A minibinder for a Rhodobacterales Tat pathway signal sequence domain protein

The surface that the binder covers on this target, a Tat pathway signal sequence domain protein from Rhodobacterales, is built mostly of β-strands. Leucine, valine and phenylalanine side chains lie there among polar and charged ones. The binder has 66 residues, arranged as an N-terminal loop followed by two helices. All structures and effects on binding described here are computed, not measured.

Target sequence: MRLVGKGACALCVWMAGIASAQEEDLEGRIAVELNAVQTVEQACTLTFLITNGLGAAIDKAVYETVLFDTTGQVNRLTLFDFGTLPPARPRVRQFAVPDMACDRLGRILFNGAQTCDGSDLAEGVCGTALVPSSRTEIEVIG

Starting binder: QKFEVPFDLGDKKELTEEYLEEQYEKYKELWRRIVVKDLGKSEEDFEKLYEKQYKDAKKALKKENQ

Computed backbone of the complex, before any changes:
Amino acid sequence: MRLVGKGACALCVWMAGIASAQEEDLEGRIAVELNAVQTVEQACTLTFLITNGLGAAIDKAVYETVLFDTTGQVNRLTLFDFGTLPPARPRVRQFAVPDMACDRLGRILFNGAQTCDGSDLAEGVCGTALVPSSRTEIEVIG
Amino acid sequence: QKFEVPFDLGDKKELTEEYLEEQYEKYKELWRRIVVKDLGKSEEDFEKLYEKQYKDAKKALKKENQ
Repeated sequence: MRLVGKGACALCVWMAGIASAQEEDLEGRIAVELNAVQTVEQACTLTFLITNGLGAAIDKAVYETVLFDTTGQVNRLTLFDFGTLPPARPRVRQFAVPDMACDRLGRILFNGAQTCDGSDLAEGVCGTALVPSSRTEIEVIG
Repeated sequence: QKFEVPFDLGDKKELTEEYLEEQYEKYKELWRRIVVKDLGKSEEDFEKLYEKQYKDAKKALKKENQ
């Protein structure tokens, strides 16, 4: 009956807290959030909130992006130019997608950084540090 | 906040048909890589998407000017 102690130890390691990869602070990340969308005259206006958590200024950040319709088909390929992103300061950037009602846009893929200019930036950091999110029905991935 | 046309680099230069053609040619190989290599679609799928998007962009430009 000495193995009964092992059965009682089944309570010991409920490590539910171990998987708490708690939301990482933005240090070292570029957070891009689709904050709002609005259809205006047959164009979908996308409002992004973007925060440069790199600790260094980005002089120009341009992302290659893919827009999918609500059926999951690629609708459009474009570049989103976020311009200059000072460290730690949230910025609002808006883009209009012509000939697209917002309710026809299903998903936005940030496929990689086309441009990542800045004197103190690690190579490829605009792509590797990007953390996309959305407050809208439109999913944002990257 | 001024709205930008998303098929360019956000540059607010005058959108002429010539500039549009230059931008589409400049990025054609980038778009091919994305569609074929990264998304795993066929060359035919890329050509259809690219031509449709280019045609639609030219149409939208003419509509905006008139």

Each step makes one mutation in the parent, meaning the best design so far, and compares the variant with it.

Step 1. The mutation p.Leu30Glu puts an acid in the binder's first helix, where leucine only grazes target Glu64, Leu79 and Gln114. The result is a predicted loss. The variant cannot be placed reliably on the target, so its contacts are unknown, but repulsion between the new carboxylate and Glu64 is a plausible cause.

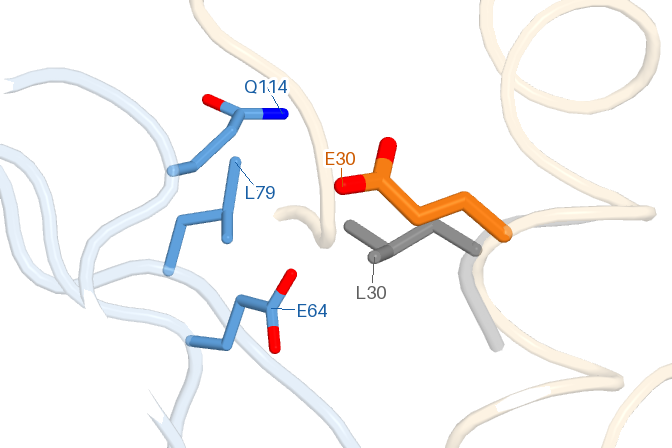
The site of p.Leu30Glu, with the old side chain gray, the new one orange, and target Glu64, Leu79 and Gln114 blue. Here and below, any dashes link polar atoms that lie close in one sampled model; the description keeps to bonds found in a majority of the models.

Step 2. One turn along the helix, p.Ile34Gln replaces an isoleucine that rests against target Glu64 and Asn111. A large predicted loss follows, with no dependable model of the complex. Although both target residues are polar, they may be better served by a compact, branched hydrocarbon than by a flexible amide that is costly to take out of water.

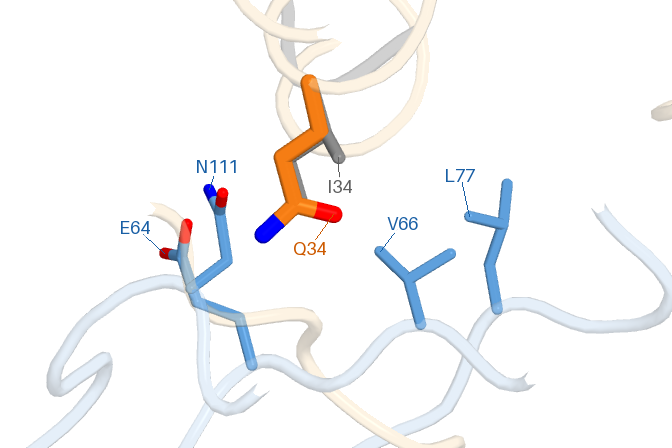
The mutation p.Ile34Gln beside target Glu64, Val66, Leu77 and Asn111.

Step 3. In p.Tyr27Val, a first-helix tyrosine lying against target Leu79 becomes a small, branched residue. This brings a predicted loss and leaves the binding geometry uncertain. Valine has less reach than tyrosine and is less suited to a helix, and either could matter.

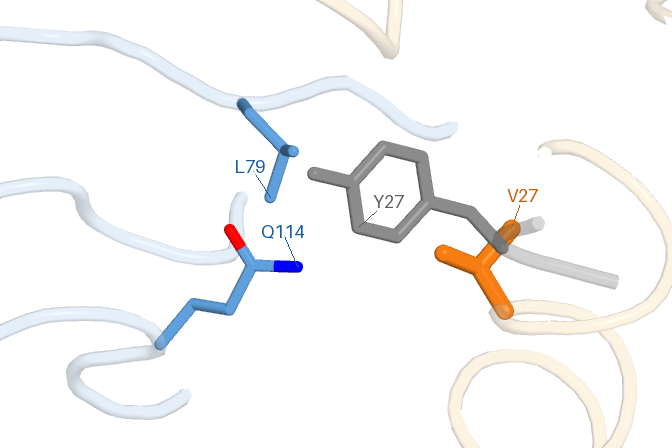
Target Leu79 and Gln114 at the site of p.Tyr27Val.

Step 4. Near the end of the first helix, p.Leu39His alters a leucine in contact with target Val66. The predicted loss is large. No convincing complex emerges, and the likely difficulty is that a polar imidazole makes a poor partner for the valine's methyl groups.

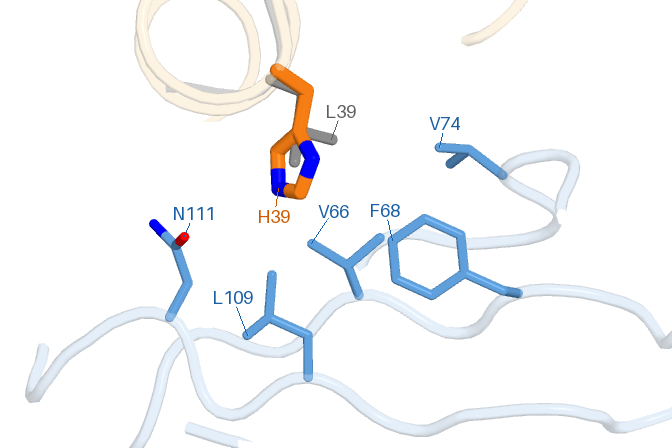
The mutation p.Leu39His among target Val66, Phe68, Val74, Leu109 and Asn111.

Step 5. Next door, p.Asp38Tyr removes an aspartate that hydrogen bonds to target Asn111 but also sits near the like charge of target Glu64. The outcome is a large predicted loss, and the variant's position is unresolved. Any relief of repulsion seems to be outweighed, perhaps because a bulky, rigid ring fits badly beside Asn111.

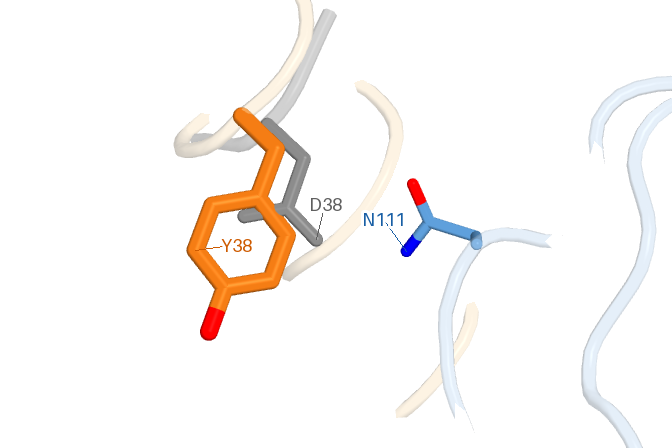
The mutation p.Asp38Tyr next to target Asn111.

Step 6. In the N-terminal loop, p.Glu4Tyr replaces a glutamate that just brushes target Ala96. It gives a predicted gain, and the variant becomes the parent. Tyr4 lies against target Thr78, Phe95, Ala96 and Pro98, while binder Pro6 now meets target Leu77. The ring probably anchors the loop by covering a largely nonpolar patch that offers little to a carboxylate.

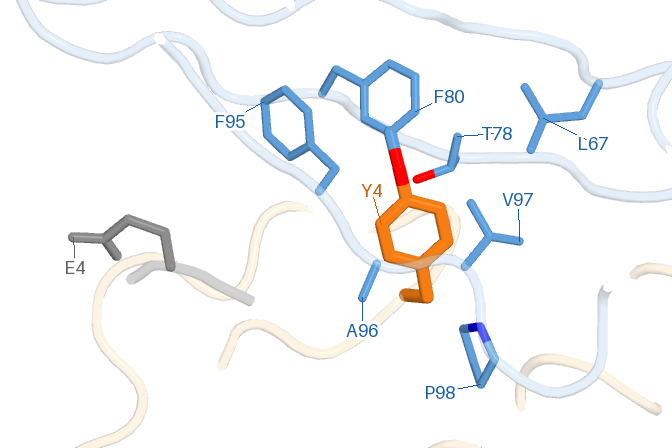
The mutation p.Glu4Tyr with target Thr78, Phe80, Phe95, Ala96, Val97 and Pro98.

Step 7. The mutation p.Tyr50Arg falls in the second helix, at a tyrosine with only marginal contact to target Leu77. A large predicted loss results. Arg50 finds no lasting partner on the target. Binder Arg33 gains a salt bridge to target Glu64, but binder Pro6, Trp31 and Leu39 part from target Leu77, Thr65 and Phe68, respectively. Such scattered changes suggest that the tyrosine helps hold the binding face in shape.

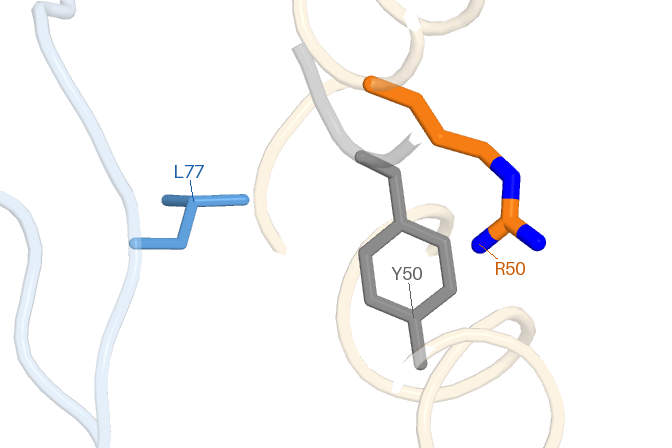
Target Leu77 and the mutation p.Tyr50Arg.

Step 8. At the binder's N-terminus, p.Gln1Ile exchanges a glutamine that, in this parent, lightly touches target Ala96. There is a large predicted loss, and no trustworthy arrangement of the two chains. The glutamine's faint contact does not explain an effect of this size.

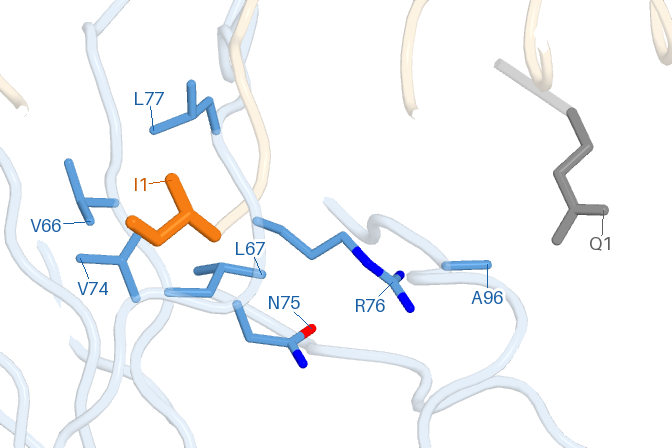
The mutation p.Gln1Ile with target residues including Val74, Arg76, Leu77 and Ala96.

Step 9. With p.Tyr27Leu the series returns to binder Tyr27, which now only skims target Gln114. The change carries a predicted loss. Leucine skims the same residue, and binder Trp31 loses its contact with target Thr65. Since leucine suits a helix well, the missing aromatic side chain is the simpler explanation for both this result and that of valine.

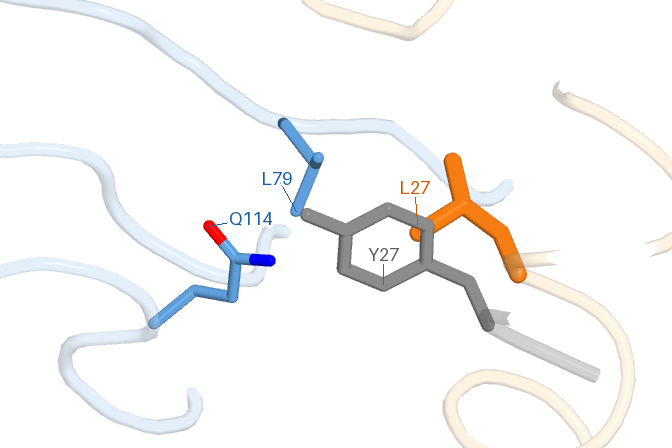
The mutation p.Tyr27Leu near target Leu79 and Gln114.

Step 10. The mutation p.Leu39Met puts an unbranched nonpolar chain where leucine sits against target Val66 and Phe68. It registers as a predicted loss. Methionine keeps both contacts and also reaches target Leu109, so the contacts alone do not account for the result. Its greater flexibility may make it more costly to fix in place.

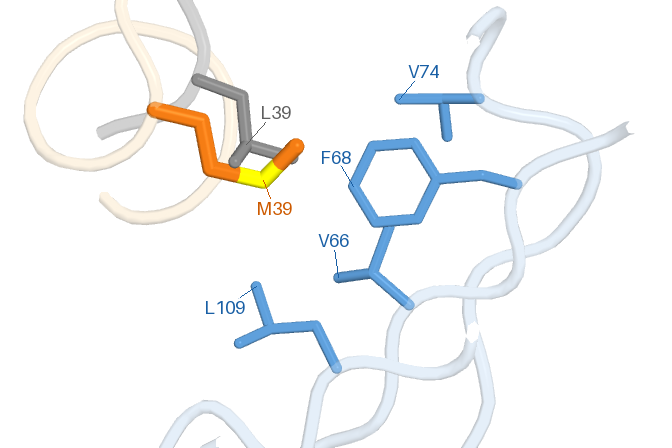
Target Val66, Phe68, Val74 and Leu109 around p.Leu39Met.

Step 11. In the second helix, p.Leu49His changes a leucine nestled against target Val74 and Leu77. The variant shows a large predicted loss and has no well-defined place on the target. Histidine would presumably bury polar nitrogens against side chains that cannot hydrogen bond to them.

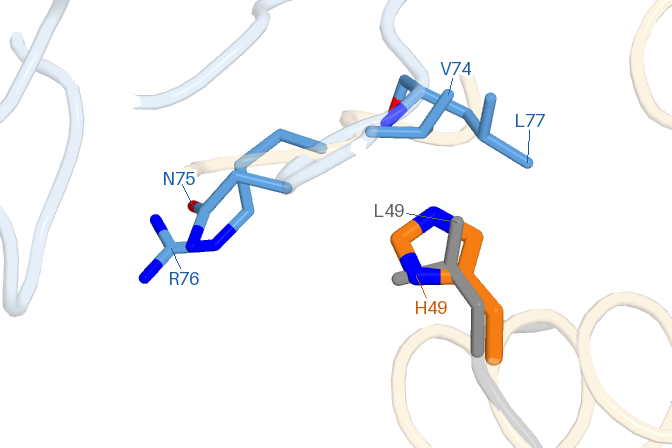
The mutation p.Leu49His beside target Val74, Asn75, Arg76 and Leu77.

Step 12. The mutation p.Leu39Gln substitutes an amide for the leucine that contacts target Val66 and Phe68. The predicted loss is large, and the new contacts cannot be assigned. Glutamine and histidine both fare worse here than the nonpolar methionine, which suggests that this patch needs hydrophobicity first and leucine's shape second.

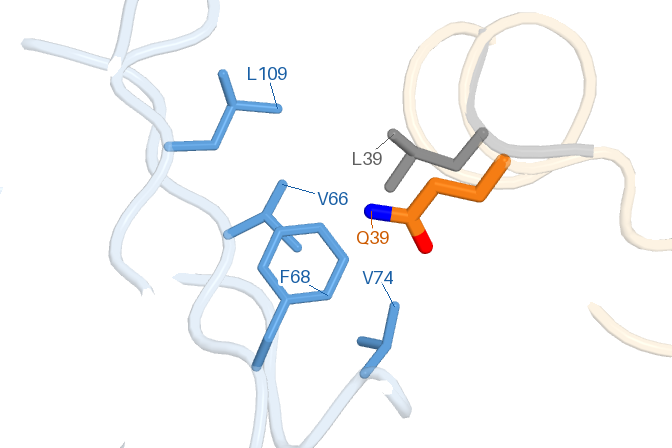
The mutation p.Leu39Gln with target Val66, Phe68, Val74 and Leu109.

Step 13. In p.Val35Phe, a first-helix valine touching target Leu77 grows into an aromatic residue. Predicted binding is essentially unchanged, and the parent is retained. Phe35 reaches target Val74 as well as Leu77, and binder Phe46 gains contact with Leu77 as binder Pro6 loses it. The interface appears to absorb the ring by trading contacts.

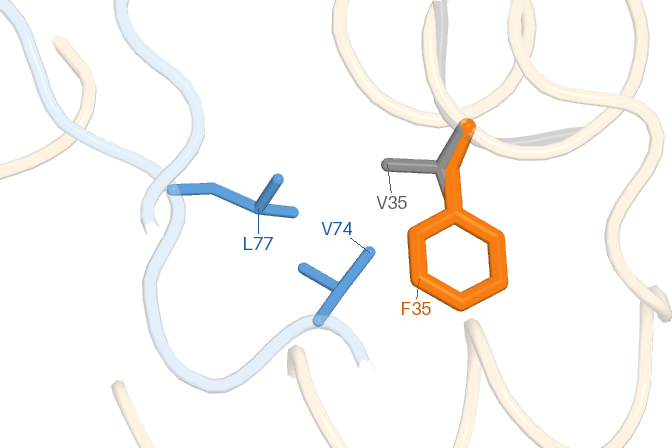
Target Val74 and Leu77 at the site of p.Val35Phe.

Step 14. The mutation p.Asp38Lys reverses the charge of an aspartate that, in this parent, scarcely reaches target Asn111. A predicted gain makes this variant the new parent. Lys38 hydrogen bonds to Asn111. Its slender, flexible chain can probably position a donor where tyrosine's ring cannot, and a positive charge may also suit the neighborhood of target Glu64.

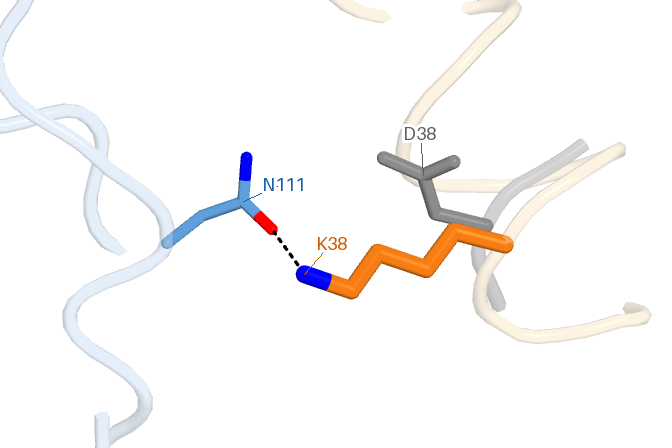
Target Asn111 and the mutation p.Asp38Lys.

Step 15. Back in the loop, p.Val5Asn alters a residue whose main chain hydrogen bonds to that of target Leu79. The effect is a predicted loss. Asn5 holds no steady contact, and the loop rearranges: binder Tyr4 and Leu9 engage Leu79, while Pro6 leaves target Leu77. Farther off, binder Lys41 leaves target Val74. Valine's preference for an extended backbone may be what supports the original pairing.

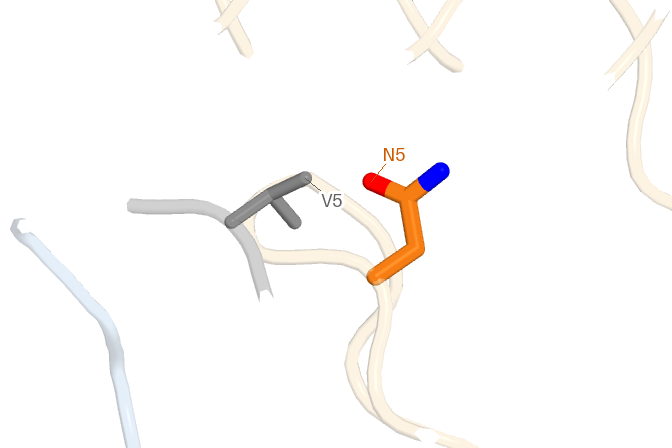
The old and new side chains of p.Val5Asn, with no target residue near enough to draw.

Step 16. The mutation p.Leu30Arg introduces a positive charge where leucine now leans on target Glu64. It yields a large predicted gain and is carried forward. Arg30 forms a salt bridge with Glu64. Binder Tyr4 adds contacts with target Arg76 and Val97, although binder Trp31 gives up target Thr65, Thr78 and Leu79. With glutamate worse than leucine at this position and arginine much better, charge complementarity is the likely reason.

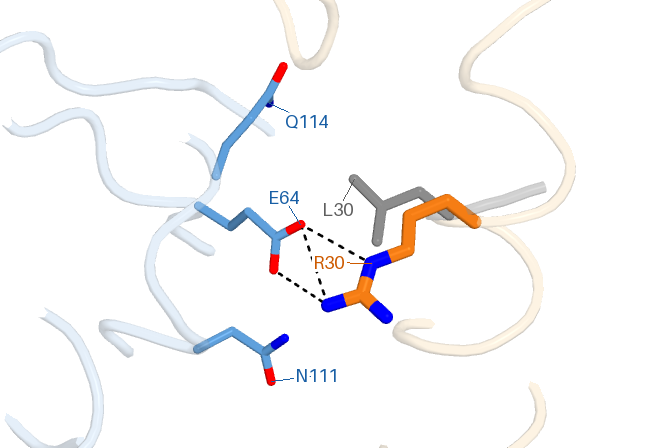
The mutation p.Leu30Arg with target Glu64, Asn111 and Gln114.

Step 17. In p.Gln1Trp, an indole replaces the terminal glutamine, which by now hydrogen bonds to the backbone of target Leu79 and Asp81 and lies against target Phe95. A large predicted loss ensues. Trp1 makes no persistent contact, and binder Tyr4 no longer rests on target Arg76. The bulky ring probably cannot reproduce the hydrogen bonds of a slim amide that both donates and accepts.

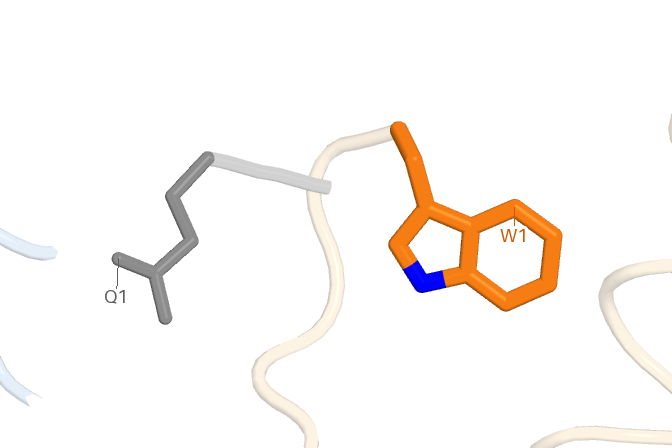
The two side chains of p.Gln1Trp, with no target residue within drawing distance.

Step 18. The mutation p.Pro6Leu replaces the loop proline that sits on target Leu77. It produces a large predicted loss. Leucine keeps that contact, but binder Gln1 loses its hold on target Leu79, Asp81 and Phe95. Binder Asp8 gains a salt bridge to target Lys60 while nearing the like charge of Asp81, and binder Arg30 settles against target Glu64. Proline's rigidity seems to matter by keeping the preceding residues aligned.

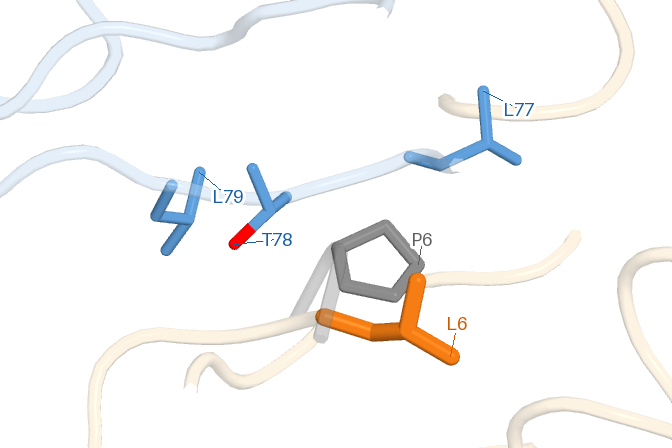
The mutation p.Pro6Leu beside target Leu77, Thr78 and Leu79.

The best design overall is that of step 16, p.Glu4Tyr + p.Leu30Arg + p.Asp38Lys, which shows a large predicted gain over the start and a confidently modelled interface.

Final binder: QKFYVPFDLGDKKELTEEYLEEQYEKYKERWRRIVVKKLGKSEEDFEKLYEKQYKDAKKALKKENQ

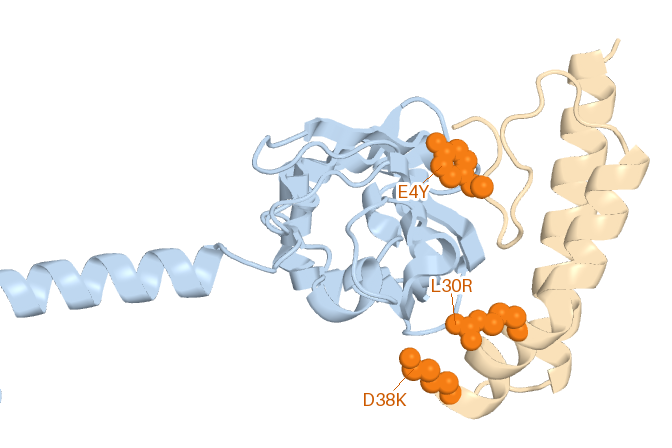
The whole final complex, with the target pale blue, the binder pale orange and the side chains that differ from the start as orange spheres.

Against this target, the predictions favor a nonpolar center with matched polar groups beside it. Binder Trp31, Val35, Phe46 and Leu49 gather around target Leu77, and binder Leu39 covers target Val66, Phe68 and Leu109. Of the residues tried, leucine is preferred at binder positions 39 and 49 and isoleucine at 34, while 35 accepts valine or phenylalanine. Facing target Glu64 and Asn111, long, positively charged side chains do best: arginine at 30 for a salt bridge and lysine at 38 for a hydrogen bond.

The binder's N-terminal loop supplies a second grip. Here the predictions favor tyrosine at 4, spread over the target's Phe95 to Pro98 segment, and glutamine at 1 to bond with the target backbone, with Val5 and Pro6 apparently setting the loop's shape. They disfavor polar replacements at 34, 39 and 49, an acid at 30, a bulky ring at 38 and hydrophobic residues at 1. They also favor keeping binder Tyr27 and Tyr50, whose replacement weakens predicted binding even though they touch the target only lightly.